User: This nanobody is designed against a T9SS type A sorting domain-containing protein from a Flavobacteriales bacterium. How does it sit on the target?

Target: MQSGVYIYPNPIKENVTIRINNFNGNIQTEVYDLIGHRLQSTNETTFSLQDYAIEIYILKVAYGDKLQEVKVIKQ

Starting design: QVQLVETGGGLVQPGGSLKLSCAASGSVSSIDLMGWYRQAPGKQRELVATMDGDRPYLSEDSVKGRFTISRDNAKNTVYLQMNSLKPEDTAVYYCNAIIFDGGVERYWGQGTQVTVSS

Expert: All structures and effects on binding here are computed, not measured. Numbering runs sequentially along each chain, without an antibody scheme.

The binder covers a largely hydrophobic surface. Its L33, Y57 and F100 lie across the target's strands, among I56, I58, K71 and I73, while its Y37, I98 and R106 meet the target loop carrying L34 and I35. Binder D52 forms a salt bridge with target K71.

User: Does changing the binder's D to R at position 52 and R to F at position 106 leave binding unchanged?

Expert: No, predicted binding goes down, and the starting design remains the working design. The variant has no reliable placement. An arginine at 52 in CDR2 may repel target K71, and a phenylalanine at 106 in CDR3 cannot keep the side-chain hydrogen bonds to the backbone of target D33 and L34. Either could matter.

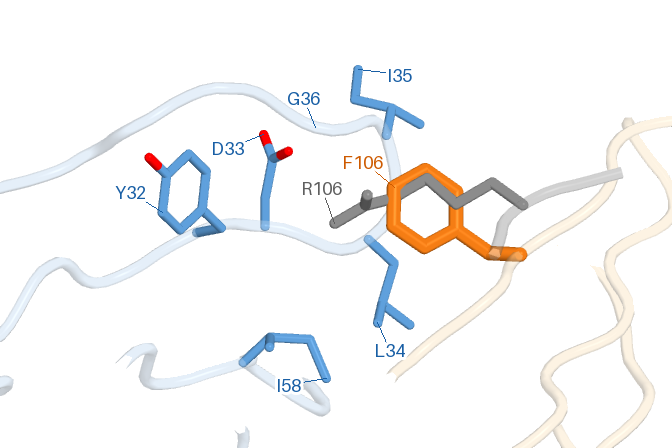
R to F at position 106 near target D33, L34 and I35, with the old side chain gray, the new one orange and target residues blue. Here and below, any dashes link polar atoms that lie close in one sampled model; a bond that most other predictions lack is treated as absent in the text.

User: If F to L at position 100 and G to K at position 102 were the only differences, would binding remain the same?

Expert: Yes, it is predicted to stay about level, so neither is kept. In CDR3, leucine meets target I58 and K71 as phenylalanine does, and the lysine finds no lasting partner. Binder V104 loses its backbone hydrogen bond to target E69 at no evident net cost.

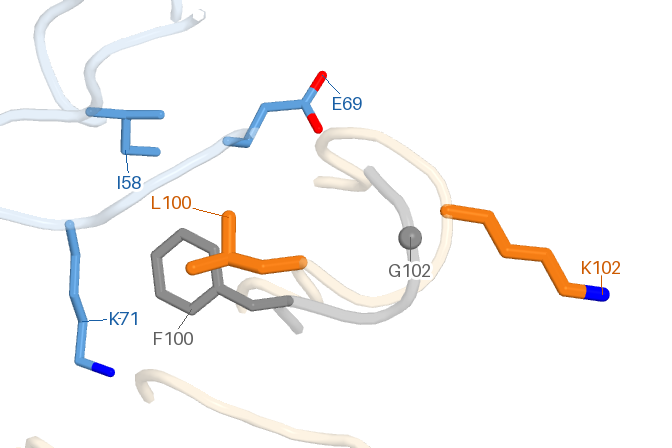
F to L at position 100 and G to K at position 102, with target I58, E69 and K71.

User: Is binding preserved with S to L at position 59 and R to Q at position 106?

Expert: Preserved and greatly improved, by prediction, so this becomes the working design. In CDR2, serine makes no consistent contact, whereas leucine reaches target I54, I73 and Q75, plausibly burying more hydrophobic surface. Glutamine gives up arginine's hydrogen bonds and its contact with target I35, retaining L34. The pose also shifts: framework Y37 moves from target L34 and I35 to E55, and framework L47 gains target I54 and I56. Neither replacement can be credited alone.

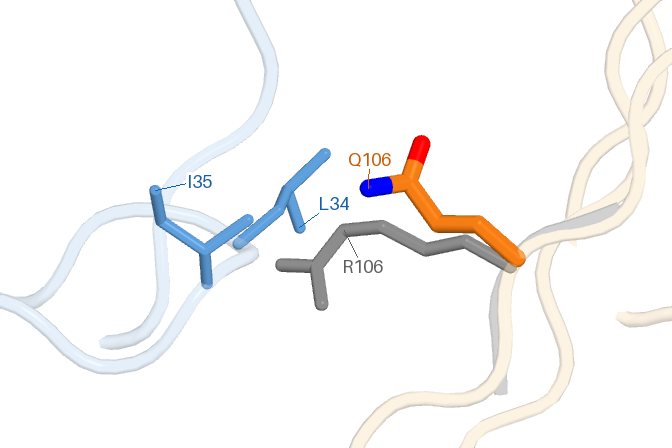
R to Q at position 106 near target L34 and I35, with the old binder laid onto the new pose.

User: Is the effect of T to F at position 50 and L to F at position 59 positive, negative or null?

Expert: Strongly negative for predicted affinity, and both are dropped. No dependable complex emerges. Binder T50 in CDR2 only grazes target I73, which binder L59 also touches, so two rings may overcrowd that area.

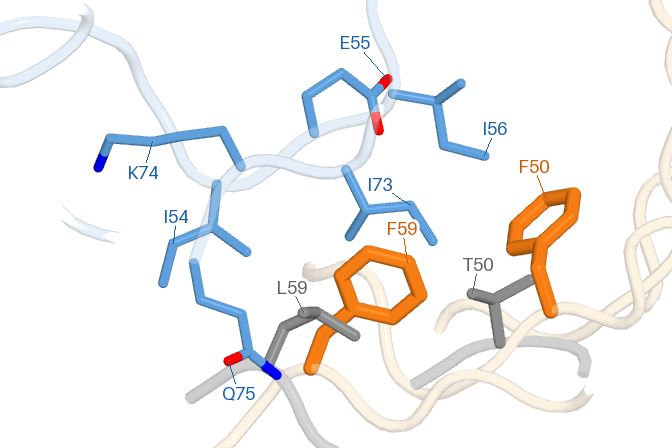
T to F at position 50 and L to F at position 59, with target I54, I56, I73 and Q75.

User: Does D to E at position 32 with L to F at position 33 leave binding unchanged?

Expert: No, predicted binding goes up, and both CDR1 replacements join the working design. The longer glutamate reaches target K71, which the aspartate does not, and takes over the salt bridge from binder D52. Phenylalanine keeps leucine's contacts with target I56 and K71 and adds I73, while binder F100 gains target L34. Greater reach at both positions may explain the gain.

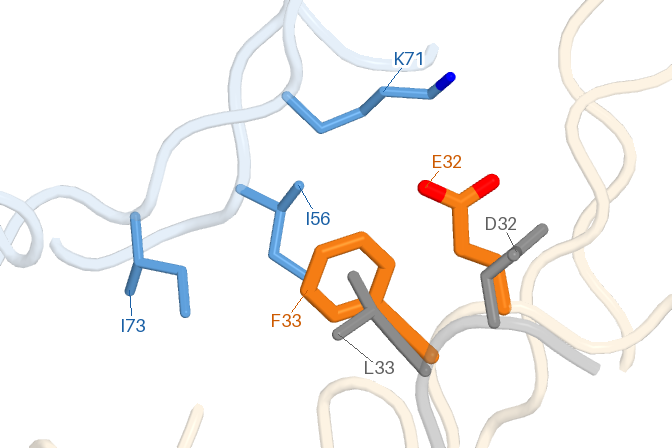
D to E at position 32 and L to F at position 33, with target I56, K71 and I73.

User: If F to Y at position 100 and Q to V at position 106 were the only differences, would binding remain the same?

Expert: No, it is predicted to fall sharply, so the working design stands. Tyrosine leaves target L34 and I58 and lies against E69 and K71, perhaps because its hydroxyl suits the hydrophobic spot poorly. Valine touches target L34 as glutamine does, but its share of the loss is unknown.

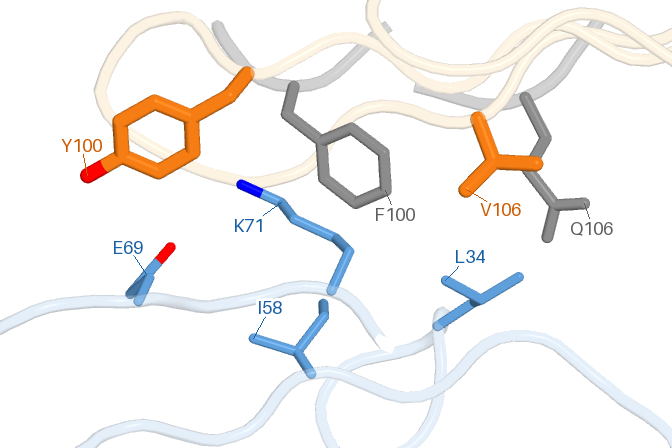
F to Y at position 100 and Q to V at position 106, with target L34, I58, E69 and K71.

User: Is binding preserved with F to L at position 33 and Y to W at position 57?

Expert: No, predicted binding is much reduced, and neither is kept. Leucine falls short of target I73, and binder F100 loses target L34. In CDR2, tryptophan meets target P11 and I73 just as tyrosine does, so its bulk adds no partner. The salt bridge from binder D52 returns without rescuing the variant.

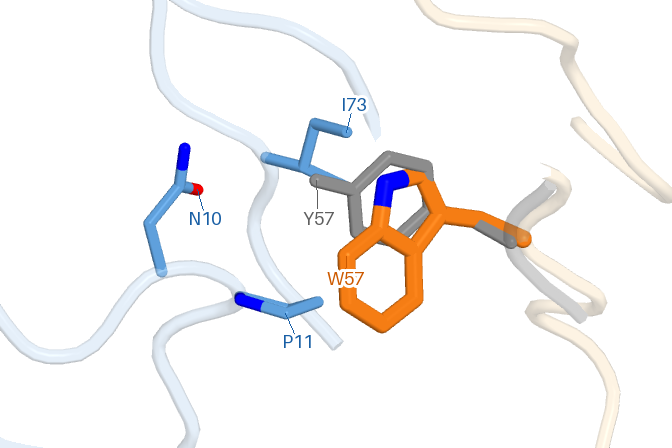
Y to W at position 57, with target N10, P11 and I73.

User: Is the effect of V to T at position 28 and L to I at position 58 positive, negative or null?

Expert: Positive, in the prediction, and both enter the working design. The contacts do not explain why. Position 28 in CDR1 has no stable target contact with either residue. Position 58 in CDR2 trades a backbone hydrogen bond to target Q75 for a faint touch, and binder L59 loses Q75 too.

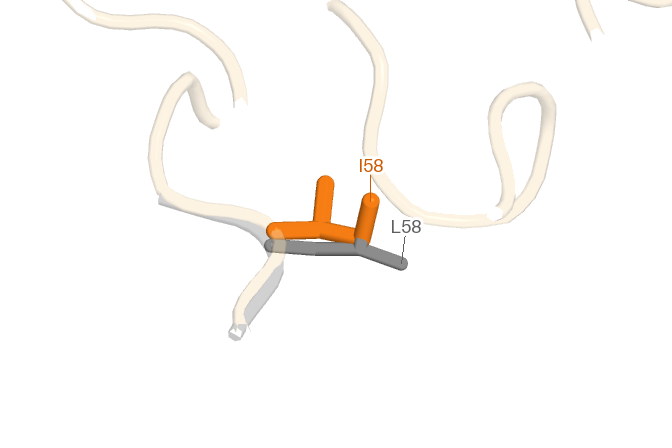
L to I at binder position 58, with no target residue close enough to draw.

User: Does L to W at position 59 with I to F at position 98 leave binding unchanged?

Expert: No, predicted binding drops steeply, and both are discarded. The variant has no trustworthy pose. In the working design, L59 nestles among target P11, I54 and I73, and I98 in CDR3 rests against target L34. Aromatic rings may be too large for one or both sites.

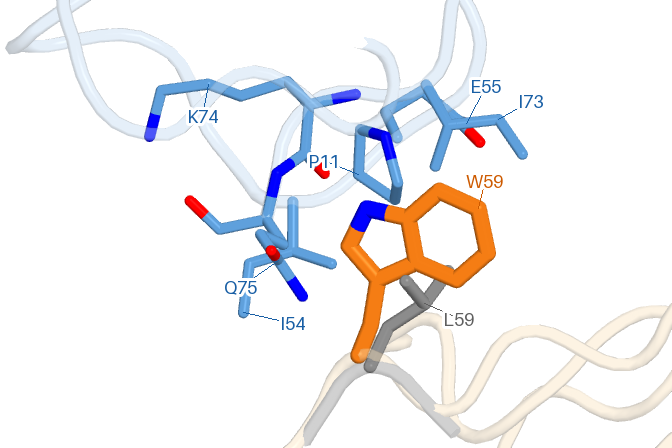
L to W at position 59 near target P11, I54 and I73, with the variant laid onto the earlier design's pose.

User: If F to V at position 33 and F to W at position 100 were the only differences, would binding remain the same?

Expert: No, a large decrease is predicted, so both phenylalanines stay. Valine keeps target K71 but loses I56 and I73. Tryptophan keeps target I58 but loses L34 and K71. One side chain seems too short and the other awkwardly shaped.

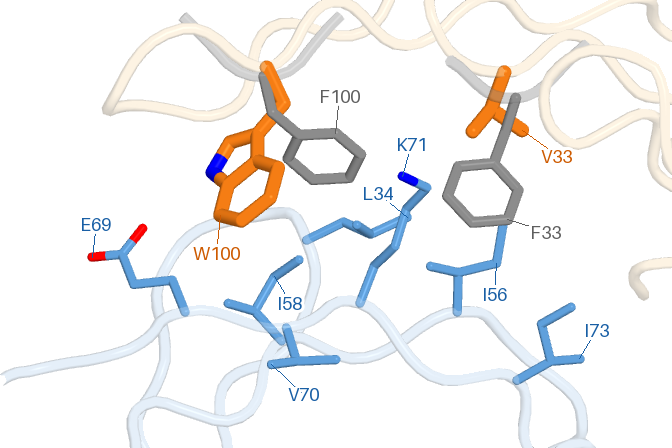
F to V at position 33 and F to W at position 100, with target L34, I56, I58, K71 and I73.

User: Is binding preserved with T to R at position 50 and L to H at position 59?

Expert: No, it is predicted to be far weaker, and neither is adopted. The binder cannot be placed with confidence. The replacements would bring a charge and a polar ring toward target I54, I56 and I73, whose side chains offer no hydrogen-bonding partners.

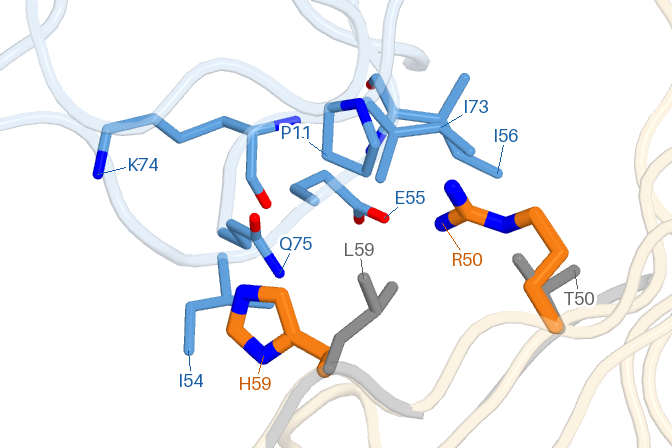
T to R at position 50 and L to H at position 59 near target I54, I56 and I73, with the variant laid onto the earlier design's pose.

User: Is the effect of E to D at position 32 and F to L at position 33 positive, negative or null?

Expert: Negative for predicted affinity, so E32 and F33 stay. Aspartate no longer reaches target K71, leucine misses target I73, and binder I98 and F100 both lose target L34. Binder D52 again pairs with K71, evidently without making up the difference.

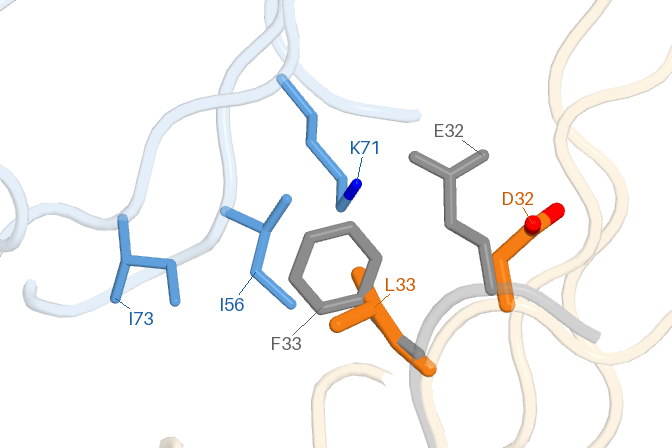
E to D at position 32 and F to L at position 33, with target I56, K71 and I73.

User: Does Y to A at position 57 with F to L at position 100 leave binding unchanged?

Expert: No, predicted binding goes down a long way, with no credible pose, and both are rejected. Alanine removes the ring that covers target P11 and I73. Since leucine at 100 is tolerated in an earlier variant, the alanine is the likelier cause, though the surrounding design differs.

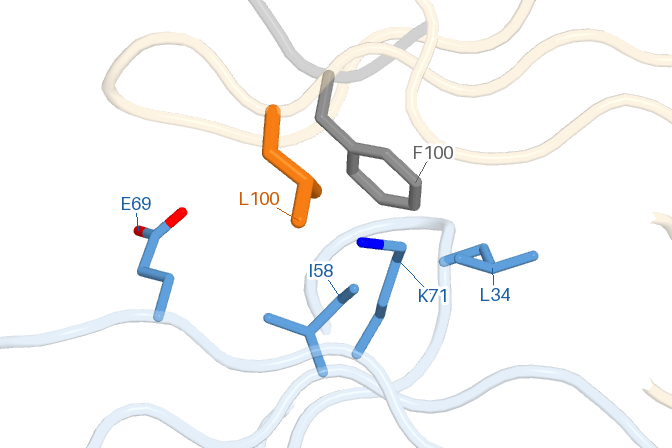
F to L at position 100, with target L34, I58, E69 and K71.

User: If F to E at position 33 and L to Q at position 59 were the only differences, would binding remain the same?

Expert: No, it is expected to decrease greatly, and the working design holds. No clear binding arrangement appears. Both original side chains meet target I73 and neighbouring isoleucines, where burying a carboxylate or an amide would probably be costly.

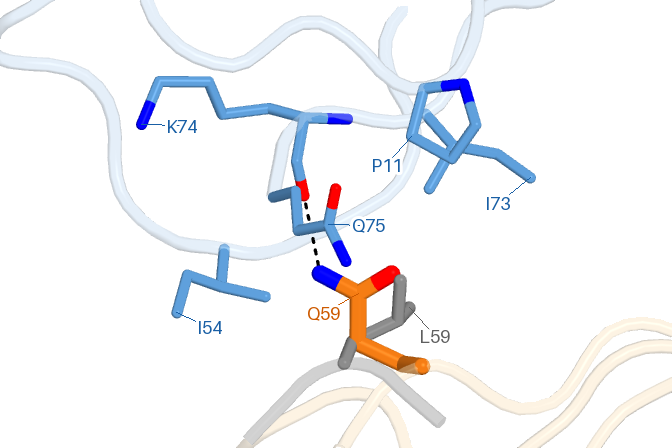
L to Q at position 59, with target P11, I54, I73 and Q75.

User: Is binding preserved with T to I at position 50 and Y to F at position 57?

Expert: No, predicted binding is reduced, so neither carries forward. Isoleucine makes firmer contact with target I56, and phenylalanine keeps target P11 and I73. Binder I98 loses target L34, but the contacts otherwise say little about the decline.

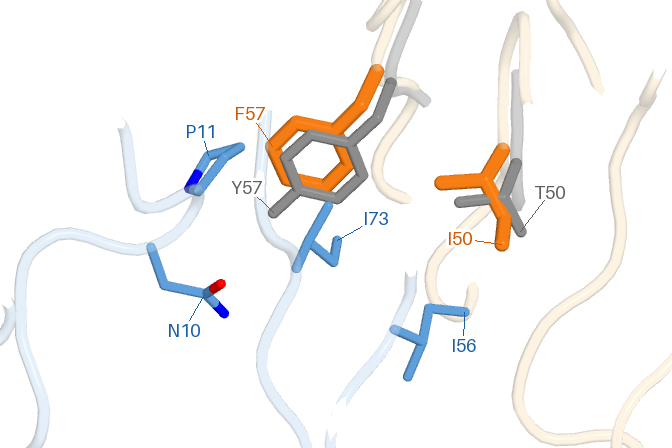
T to I at position 50 and Y to F at position 57, with target P11, I56 and I73.

User: Is the effect of E to D at position 32 and L to S at position 59 positive, negative or null?

Expert: The predicted effect is negative, and both are set aside. Aspartate loses the salt bridge to target K71, while serine merely brushes target I54 and leaves P11 and I73. Binder I98 also loses target L34. Both new side chains seem too short.

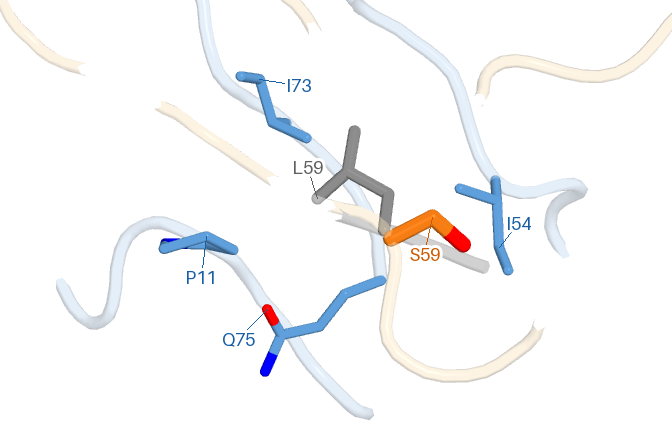
E to D at position 32 and L to S at position 59 were tried together, and the latter is shown with target P11, I54, I73 and Q75.

User: Does T to G at position 50 with I to A at position 98 leave binding unchanged?

Expert: No, computed binding falls heavily, and neither is kept. Alanine loses target L34, and glycine loses threonine's light touch on target I56 and I73. Binder F33 also slips off target K71 and I73, suggesting that the trimmed side chains help hold it in place.

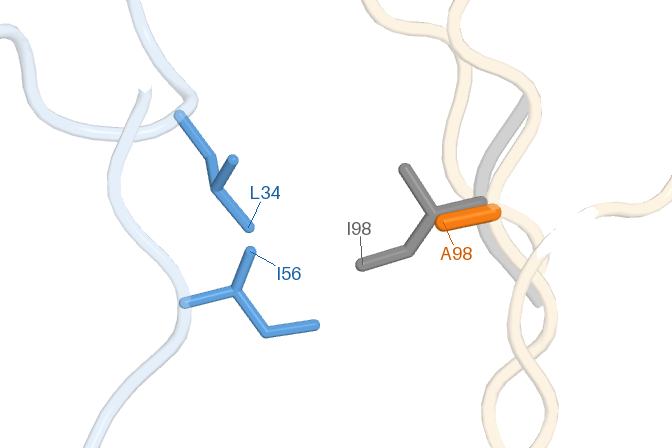
I to A at position 98, with target L34 and I56.

User: If F to V at position 33 and V to F at position 104 were the only differences, would binding remain the same?

Expert: No, a steep decrease is predicted, so the working design is unchanged. Valine at 33 again keeps only target K71. In CDR3, the new ring at 104 leaves target L34 for I58, E69 and K71, and binder F100 loses L34 too. The new contacts apparently cannot offset the lost hydrophobic ones.

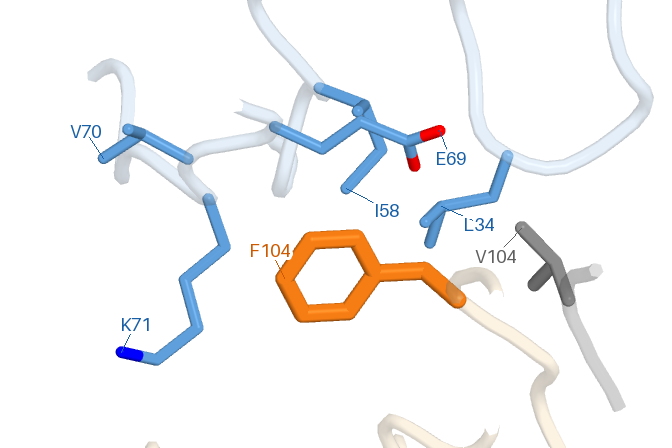
V to F at position 104, with target L34, I58, E69 and K71.

User: Which design comes out best, and what does this target want from a binder?

Expert: The best carries T28, E32, F33, I58, L59 and Q106. Its modelled interface is confident, and it is predicted to bind far better than the start.

Final design: QVQLVETGGGLVQPGGSLKLSCAASGSTSSIEFMGWYRQAPGKQRELVATMDGDRPYILEDSVKGRFTISRDNAKNTVYLQMNSLKPEDTAVYYCNAIIFDGGVEQYWGQGTQVTVSS

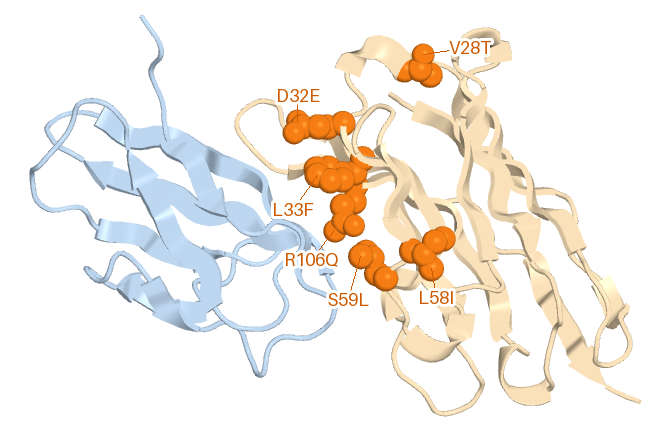
The whole final complex, with the target pale blue, the binder pale orange and side chains that differ from the start as orange spheres.

The predictions favor close-fitting hydrophobic side chains, though paired replacements leave each position's share uncertain. On the binder, that means phenylalanine at 33 spanning target I56, K71 and I73, tyrosine at 57 over target P11 and I73, and leucine at 59 among target P11, I54 and I73. Binder F100 links target L34, I58 and K71, while binder I98, V104 and Q106 gather around L34.

They also favor an acid at binder position 32 long enough to reach target K71. In the framework, Y37 hydrogen-bonds to target E55, and L47 lies against target I54 and E55.

The predictions argue against shrinking or charging the binder's position 33, putting rings or polar groups at 59, enlarging the rings at 57 and 100, or losing contact with target L34. Every variant that replaces the modest threonine at binder position 50 also fares worse.